The binder, a nanobody, covered a patch of the transcription-repair coupling factor from Verrucomicrobiota where a helical stretch runs through a short loop into a strand. The helical face offered polar and charged side chains around a small hydrophobic centre, while the strand offered nonpolar side chains and backbone groups available for hydrogen bonding.

Target sequence: MLVHTVYFYLKPEISESEKAQFVKQVKTLEKIETVRSFYVGTPAATPDRPVIRKDYSVALTVVLDDLEGHDIYQVHQIHKDFIANNNHLWAEVVIYDAN

Starting nanobody sequence: DVQLQESGGGSVQAGGSLTLSCTASGLESGIDIFGWYRQAPGKERELIATILDDDNINYKDSVQGRFIITRDNTGDNTKSTVTLQMNRLKPEDTAVYYCNTKPWYRPKETWGQGTRVTVSS

This is the structural model for those sequences.
């Protein structure tokens, strides 16, 4: 099992309505056939603590079977279309992969 | 490191065609995003075309239908050649043309040195 965790940092000029549309675009990644579990969200309203990071815009968690499933996900046309349509919105993308 | 080299600039009469080429090496992945920009004298640099792959191409309205951006399909993900076919050229297309690229996950751009295009009436 491979857990692919992504944090999107959108540019500061991106509006809330644009952010909402971006979340809809992120949800299209769930259609990739190697995806086993899929969760997308924004910073939760948990109490502020120094250990909690809330500076990202959108968080994505994708569970894949293995490295092969990850490689298929990475080069999939849906993933490429997502990047091409949305890369202008983010300042940075941070990824944590664990298995 | 990513390196870009543009070529194919020159002088042409209005109505003519030119083909620009951008040869890239040291790319981080096969999904780097490429763009062609141009800068006319006294103007700001403007984006005119982008390509990620054959299904993901965008053009500025002023060049739509006249310019064609393509990217080669090599087996080596660290290298690429991006081409801009410029047809029905107008004097208004006179500019220095720049190729750039960036990885998909951050806005760290690499720029070429530019190639001059002159269109005479």
């Amino acid at each position: 099992m491979l857990v692919h965790t992504v944090y999107f940092y959108l540019k500061p000029e991106i509006s809330e309505s644009e952010k909402a549309q971006f979340v809809k675009q992120v949800k299209t990644l769930e259609k990739i056939e190697t995806v086993r579990s899929f969760y997308v969200g924004t910073p939760a309203a948990t109490p502020d603590r120094p250990v909690i990071r809330k500076d990202y815009s959108v968080a994505l968690t994708v569970v894949l079977d293995d490295l092969e499933g990850h490689d298929i996900y990475q080069v999939h046309q849906i993933h490429k279309d997502f990047i091409a349509n949305n890369n202008h919105l983010w300042a940075e993308v941070v990824i944590y992969d664990a298995n | 490191d990513v390196q870009l080299q543009e070529s194919g600039g020159g002088s042409v009469q209005a109505g003519g065609s030119l083909t620009l080429s951008c040869t890239a090496s040291g790319l981080e992945s096969g999904i780097d995003i490429f763009g062609w920009y141009r800068q006319a004298p006294g103007k700001e640099r403007e984006l005119i075309a982008t390509i990620l792959d054959d299904d993901n191409i965008n053009y500025k309205d002023s060049v739509q239908g006249r310019f064609i951006i393509t990217r080669d399909n090599t087996g080596d993900n660290t290298k690429s050649t991006v081409t801009l076919q410029m047809n029905r050229l107008k004097p208004e297309d006179t500019a220095v043309y720049y190729c750039n690229t960036k990885p998909w996950y951050r806005p760290k751009e690499t720029w070429g040195q530019g190639t001059r295009v002159t269109v005479s009436s």

All structures and effects on binding described here were computed, and however reasonable they seem, none was measured. Residues are numbered sequentially along each chain, without an antibody numbering scheme.

At the start, the binder's CDR1 and CDR2 loops lay against the target's helical face, from Gln77 to Asn87. In CDR3, Trp104 rested on target Ile83, Trp90, Val93 and Ile95, and Tyr105 paired with the strand. Each mutant was made from the best design so far, called the baseline, and compared with it.

## Ile31 to Leu

Binder Ile31, in CDR1, lay against target Lys80. Its substitution by leucine ranked better and gave a new baseline. Leu31 kept that contact and also reached target Ile83. Moving the branch one carbon outward probably let an equally large side chain cover more of the helix's nonpolar surface.

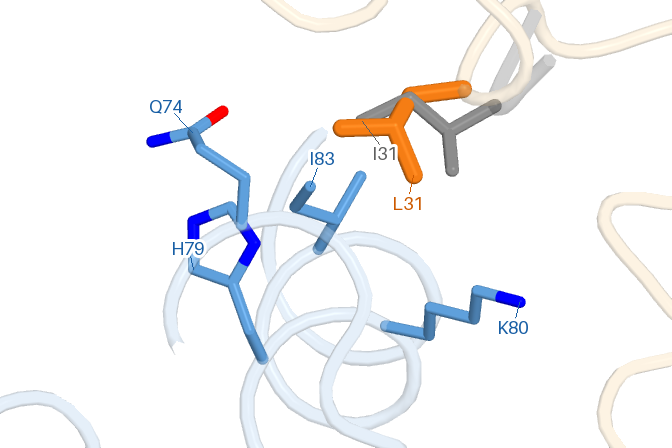
Ile31 to Leu, with the old side chain in gray, the new one in orange, and target Gln74, His79, Lys80 and Ile83 in blue. These views use one predicted model apiece and draw its polar contacts as dashes; the text follows the consensus of the predictions, so the two can differ.

## Asp53 to Gly

In CDR2, Asp53 formed a hydrogen bond with target Gln77 and leaned on target Lys80. The glycine mutant ranked far worse. Gly53 made no steady contact, and although binder Asp55 gained a salt bridge to target Lys80, it left Gln77, while binder Leu31 lost target Ile83. The aspartate at position 53 seemed to hold more than its own site in place.

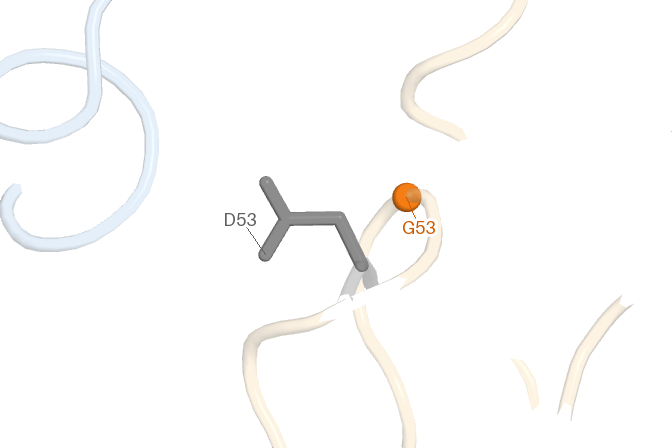
Asp53 to Gly, with the old binder laid onto the new pose and no target residue near enough to be drawn.

## Leu52 to Lys

Leu52 of CDR2 sat on target Lys80, Ile83 and Ala84. Changing it to lysine was expected to hurt greatly. The mutant could not be placed reliably on the target, but a positive charge would plausibly be unwelcome on a nonpolar patch beside another lysine.

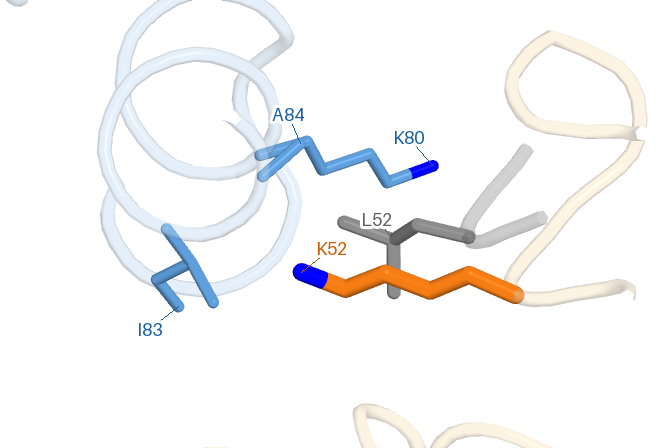
Leu52 to Lys, beside target Lys80, Ile83 and Ala84.

## Ile33 to Val

Valine shortened Ile33, a CDR1 residue that rested on target Asn87, by one carbon. This mutant ranked far below the baseline. Val33 only grazed Asn87, and binder Lys102 lost its hydrogen bond to the same residue, suggesting that the extra carbon helped seat this part of the interface.

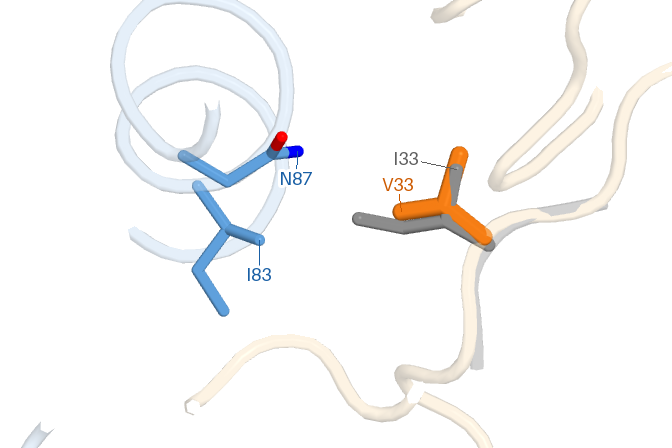
Ile33 to Val, with target Ile83 and Asn87.

## Asp53 to Val

Binder Asp53, with its hydrogen bond to target Gln77 and its contact with Lys80, was replaced by valine. The result ranked far worse, and no dependable binding pose emerged. Since neither valine nor glycine has a side chain that can accept a hydrogen bond, the position probably needed polar chemistry as well as bulk.

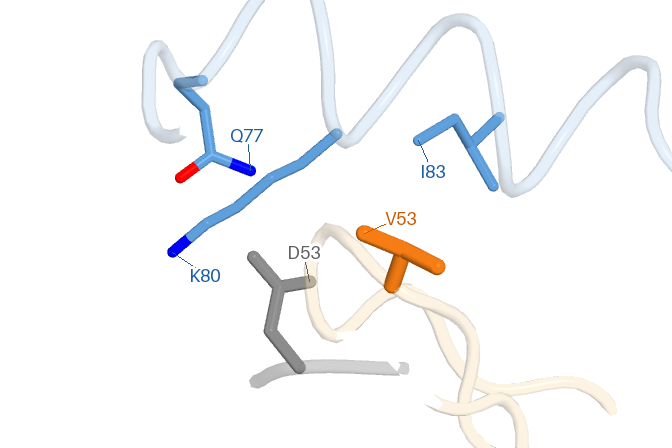
Asp53 to Val, laid onto the earlier design's pose near target Gln77, Lys80 and Ile83.

## Tyr105 to Ser

Tyr105 of CDR3 both lay against target Val93 and shared a backbone hydrogen bond with it. Serine in its place was expected to hurt severely. The backbone bond survived, but the packing did not. Binder Leu52 also lost target Ala84, and binder Lys102 its bond to target Asn87. Backbone pairing apparently needed the support of the ring.

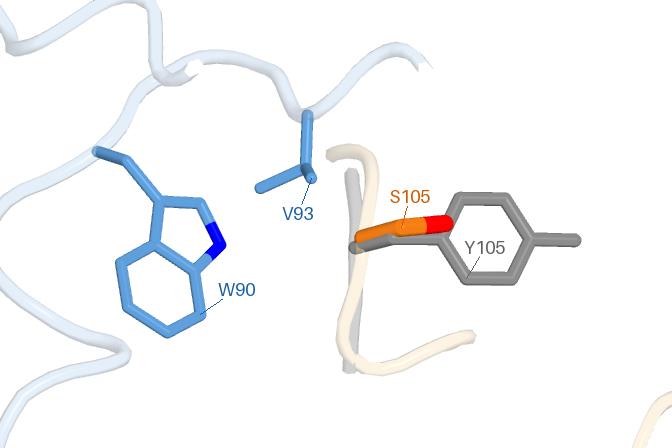
Tyr105 to Ser, with target Trp90 and Val93.

## Leu52 to Ile

Binder Leu52, on target Lys80, Ile83 and Ala84, was exchanged for its isomer isoleucine. The mutant ranked much worse. Ile52 kept Ile83 and Ala84 but lost Lys80, and nearby contacts shifted. Binder Asp53 traded its hydrogen bond to target Gln77 for a salt bridge to Lys80, while binder Ile33 and Asn56 came to touch target Ile83 and Lys80, respectively. Branching next to the backbone may have disturbed the loop's fit by more than these gains repaid.

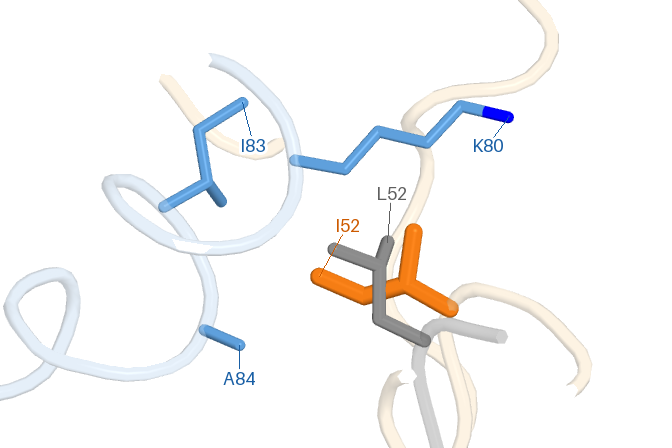
Leu52 to Ile, shown with target Lys80, Ile83 and Ala84.

## Asn56 to Lys

Asn56 of CDR2 was hydrogen-bonded to target Asp81 and touched target Ala84. With lysine there, the design ranked far worse. Its placement was too uncertain to establish any salt bridge to Asp81. A long, flexible side chain may have been a poor match for a site that suited a compact amide.

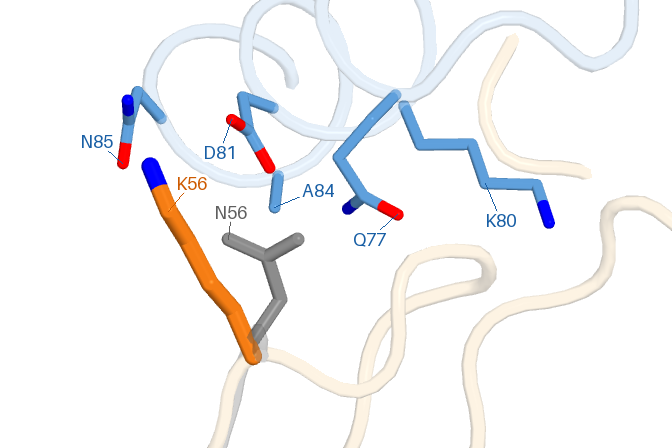
Asn56 to Lys, laid onto the earlier design's pose among target Gln77, Lys80, Asp81, Ala84 and Asn85.

## Asp55 to Arg

Arginine reversed the charge of Asp55, a CDR2 residue lying against target Gln77. The substitution was expected to help, and it joined Leu31 in the baseline. Arg55 touched the same glutamine, so the contacts alone did not explain the gain. Removing a negative charge near target Asp81, or offering Gln77 more nonpolar surface, may have contributed.

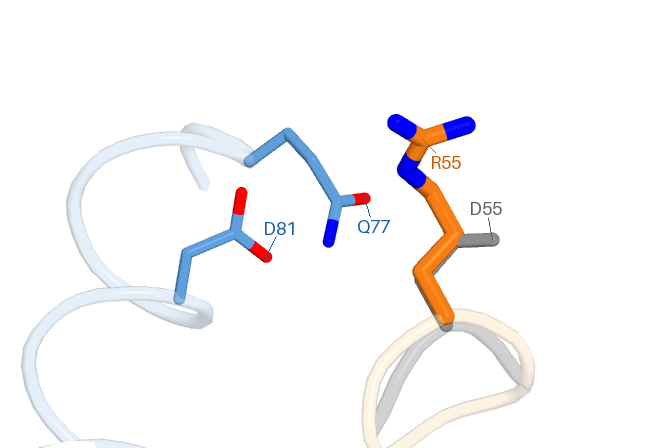
Asp55 to Arg, near target Gln77 and Asp81.

## Leu52 to Ser

Small, polar serine replaced binder Leu52 over target Lys80, Ile83 and Ala84. This mutant ranked far worse than the baseline. Ser52 scarcely reached Ala84, although binder Asp53 gained a contact with target Lys80. The likely cost was leaving the helix's hydrophobic centre poorly covered.

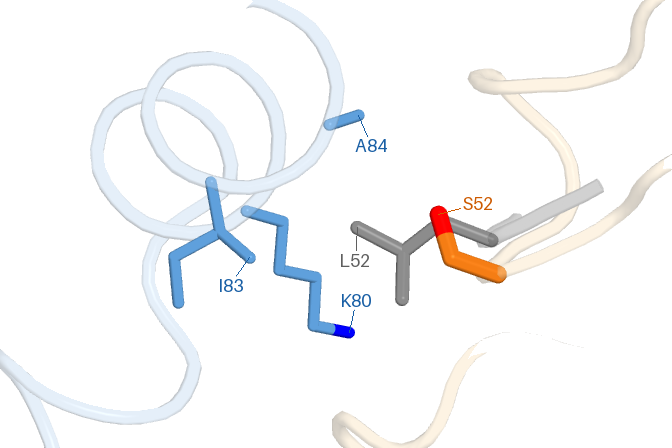
Leu52 to Ser, with target Lys80, Ile83 and Ala84.

## Arg55 to Gly

Glycine removed the side chain with which binder Arg55 met target Gln77. The change was expected to hurt badly, and the model gave no trustworthy pose. Lost packing, a more flexible CDR2 backbone, or both could have been responsible.

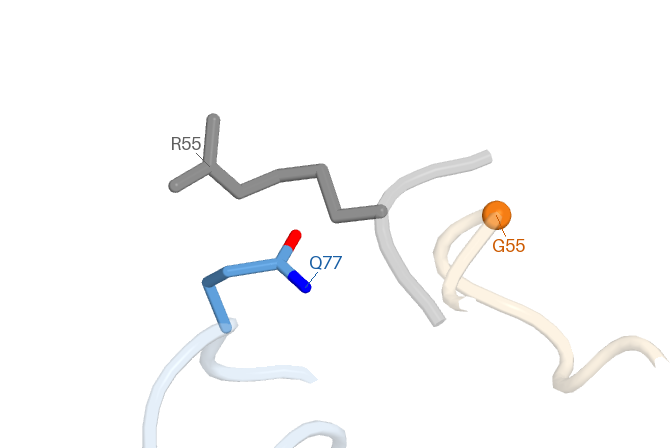
Arg55 to Gly, laid onto the earlier design's pose beside target Gln77.

## Pro107 to His

Pro107 of CDR3 rested on target Ala91. The histidine mutant ranked better and was carried forward as the baseline. His107 kept that contact and added hydrogen bonds to the backbone of target Asn87 and Trp90. Its polar ring probably suited the junction of helix and strand, where backbone groups often lack partners.

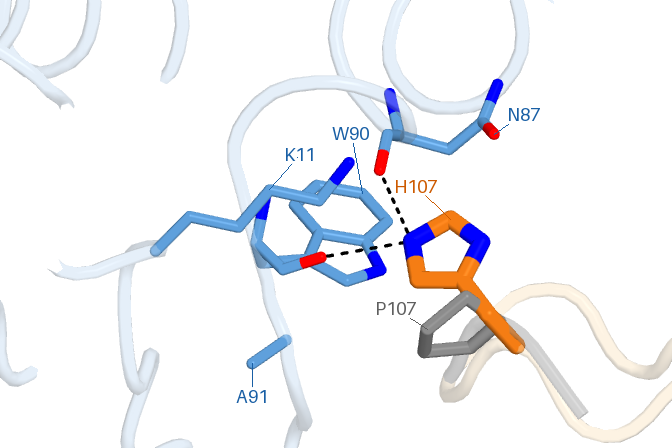
Pro107 to His, with target Lys11, Asn87, Trp90 and Ala91.

## His107 to Ala

Binder His107, bonded to the backbone of target Asn87 and Trp90 and touching Ala91, was trimmed to alanine. The design ranked far worse. Ala107 made only a backbone-to-backbone hydrogen bond with Ala91, which supported the inference that the histidine's benefit came from its ring.

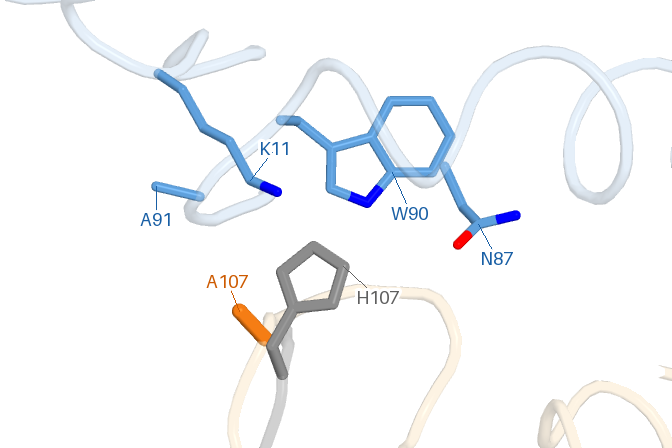
His107 to Ala, near target Lys11, Asn87, Trp90 and Ala91.

## Leu31 to Arg

Binder Leu31 spanned target Lys80 and Ile83. Substituting arginine was expected to hurt. Arg31 formed a hydrogen bond with target Gln74 and lay against Gln74, His79 and Ile83, but no longer against Lys80. The wider reach perhaps failed to offset that loss and the cost of bringing a positive charge near the lysine.

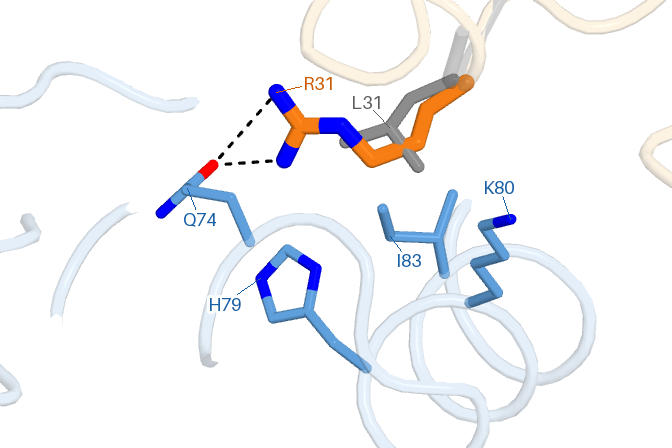
Leu31 to Arg, among target Gln74, His79, Lys80 and Ile83.

## Asn56 to Ser

Serine put a shorter polar group in place of binder Asn56, which bonded to target Asp81 and touched Ala84. The mutant ranked far below the baseline. Ser56 merely brushed target Gln77, Lys80, Asp81 and Ala84. Binder Leu52 also lost target Ala84, and binder Asp53 its bond to target Gln77, so the asparagine seemed to brace much of CDR2.

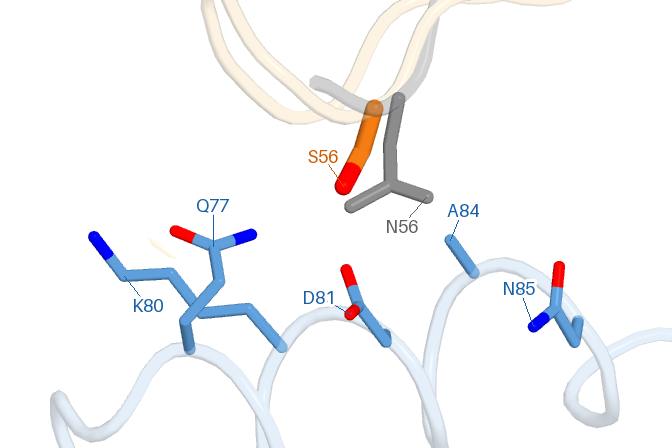
Asn56 to Ser, with target Gln77, Lys80, Asp81, Ala84 and Asn85.

## His107 to Asp

Aspartate replaced binder His107, the partner of target Ala91 and of the backbone at Asn87 and Trp90. This mutant ranked worse. Asp107 formed a salt bridge with target Lys11 and a backbone-to-backbone hydrogen bond with Ala91, but gave up the histidine's interactions. Charged groups are costly to draw out of water, which may be why the exchange did not pay.

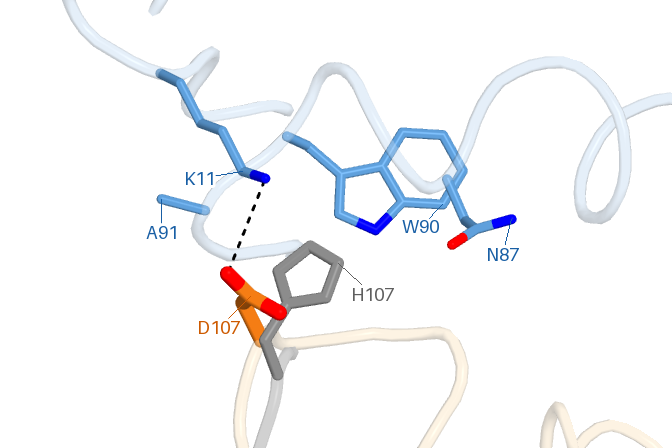
His107 to Asp, beside target Lys11, Asn87, Trp90 and Ala91.

## Arg55 to Leu

Binder Arg55, resting on target Gln77, was changed to uncharged leucine. The two designs ranked about level, and the baseline kept arginine. Leu55 lay against the same glutamine, implying that positive charge mattered less here than a substantial side chain without negative charge.

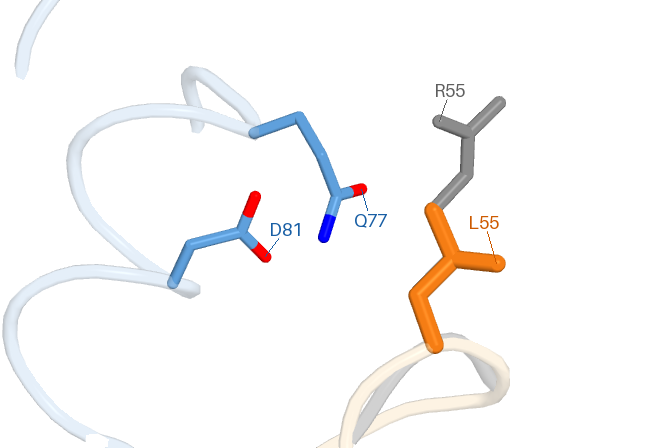
Arg55 to Leu, with target Gln77 and Asp81.

## The resulting design

The best design combined Ile31 to Leu, Asp55 to Arg and Pro107 to His. It ranked far better than the starting nanobody, and its interface was predicted with confidence.

Final sequence: DVQLQESGGGSVQAGGSLTLSCTASGLESGLDIFGWYRQAPGKERELIATILDDRNINYKDSVQGRFIITRDNTGDNTKSTVTLQMNRLKPEDTAVYYCNTKPWYRHKETWGQGTRVTVSS

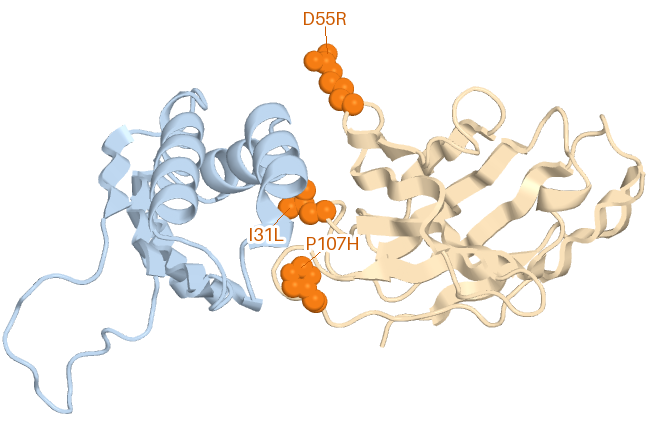
The whole final complex, with the target in pale blue, the binder in pale orange and the side chains that differ from the start as orange spheres.

On the helical face, the predictions favored closely fitted aliphatic side chains: leucines at binder positions 31 and 52 over target Lys80 and Ile83, and isoleucine at 33 against target Asn87. Around these they favored compact hydrogen-bonding partners, binder Asn56 for target Asp81 and binder Asp53 for target Gln77, even though Asp53 lay near the like charge of Asp81. Binder position 55 accepted either arginine or leucine against target Gln77.

Along the loop and strand, the predictions favored rings, with binder Tyr105 on target Val93 and binder His107 bonded to the target backbone. Binder Trp104 kept its broad hydrophobic contact in the final design, though no mutant tested it. The changes to avoid, by these predictions, were cutting contact residues down to small side chains, placing positive charge at binder positions 31, 52 or 56, branching next to the backbone at 52 or 53, and giving up well-fitted hydrogen bonds for a salt bridge.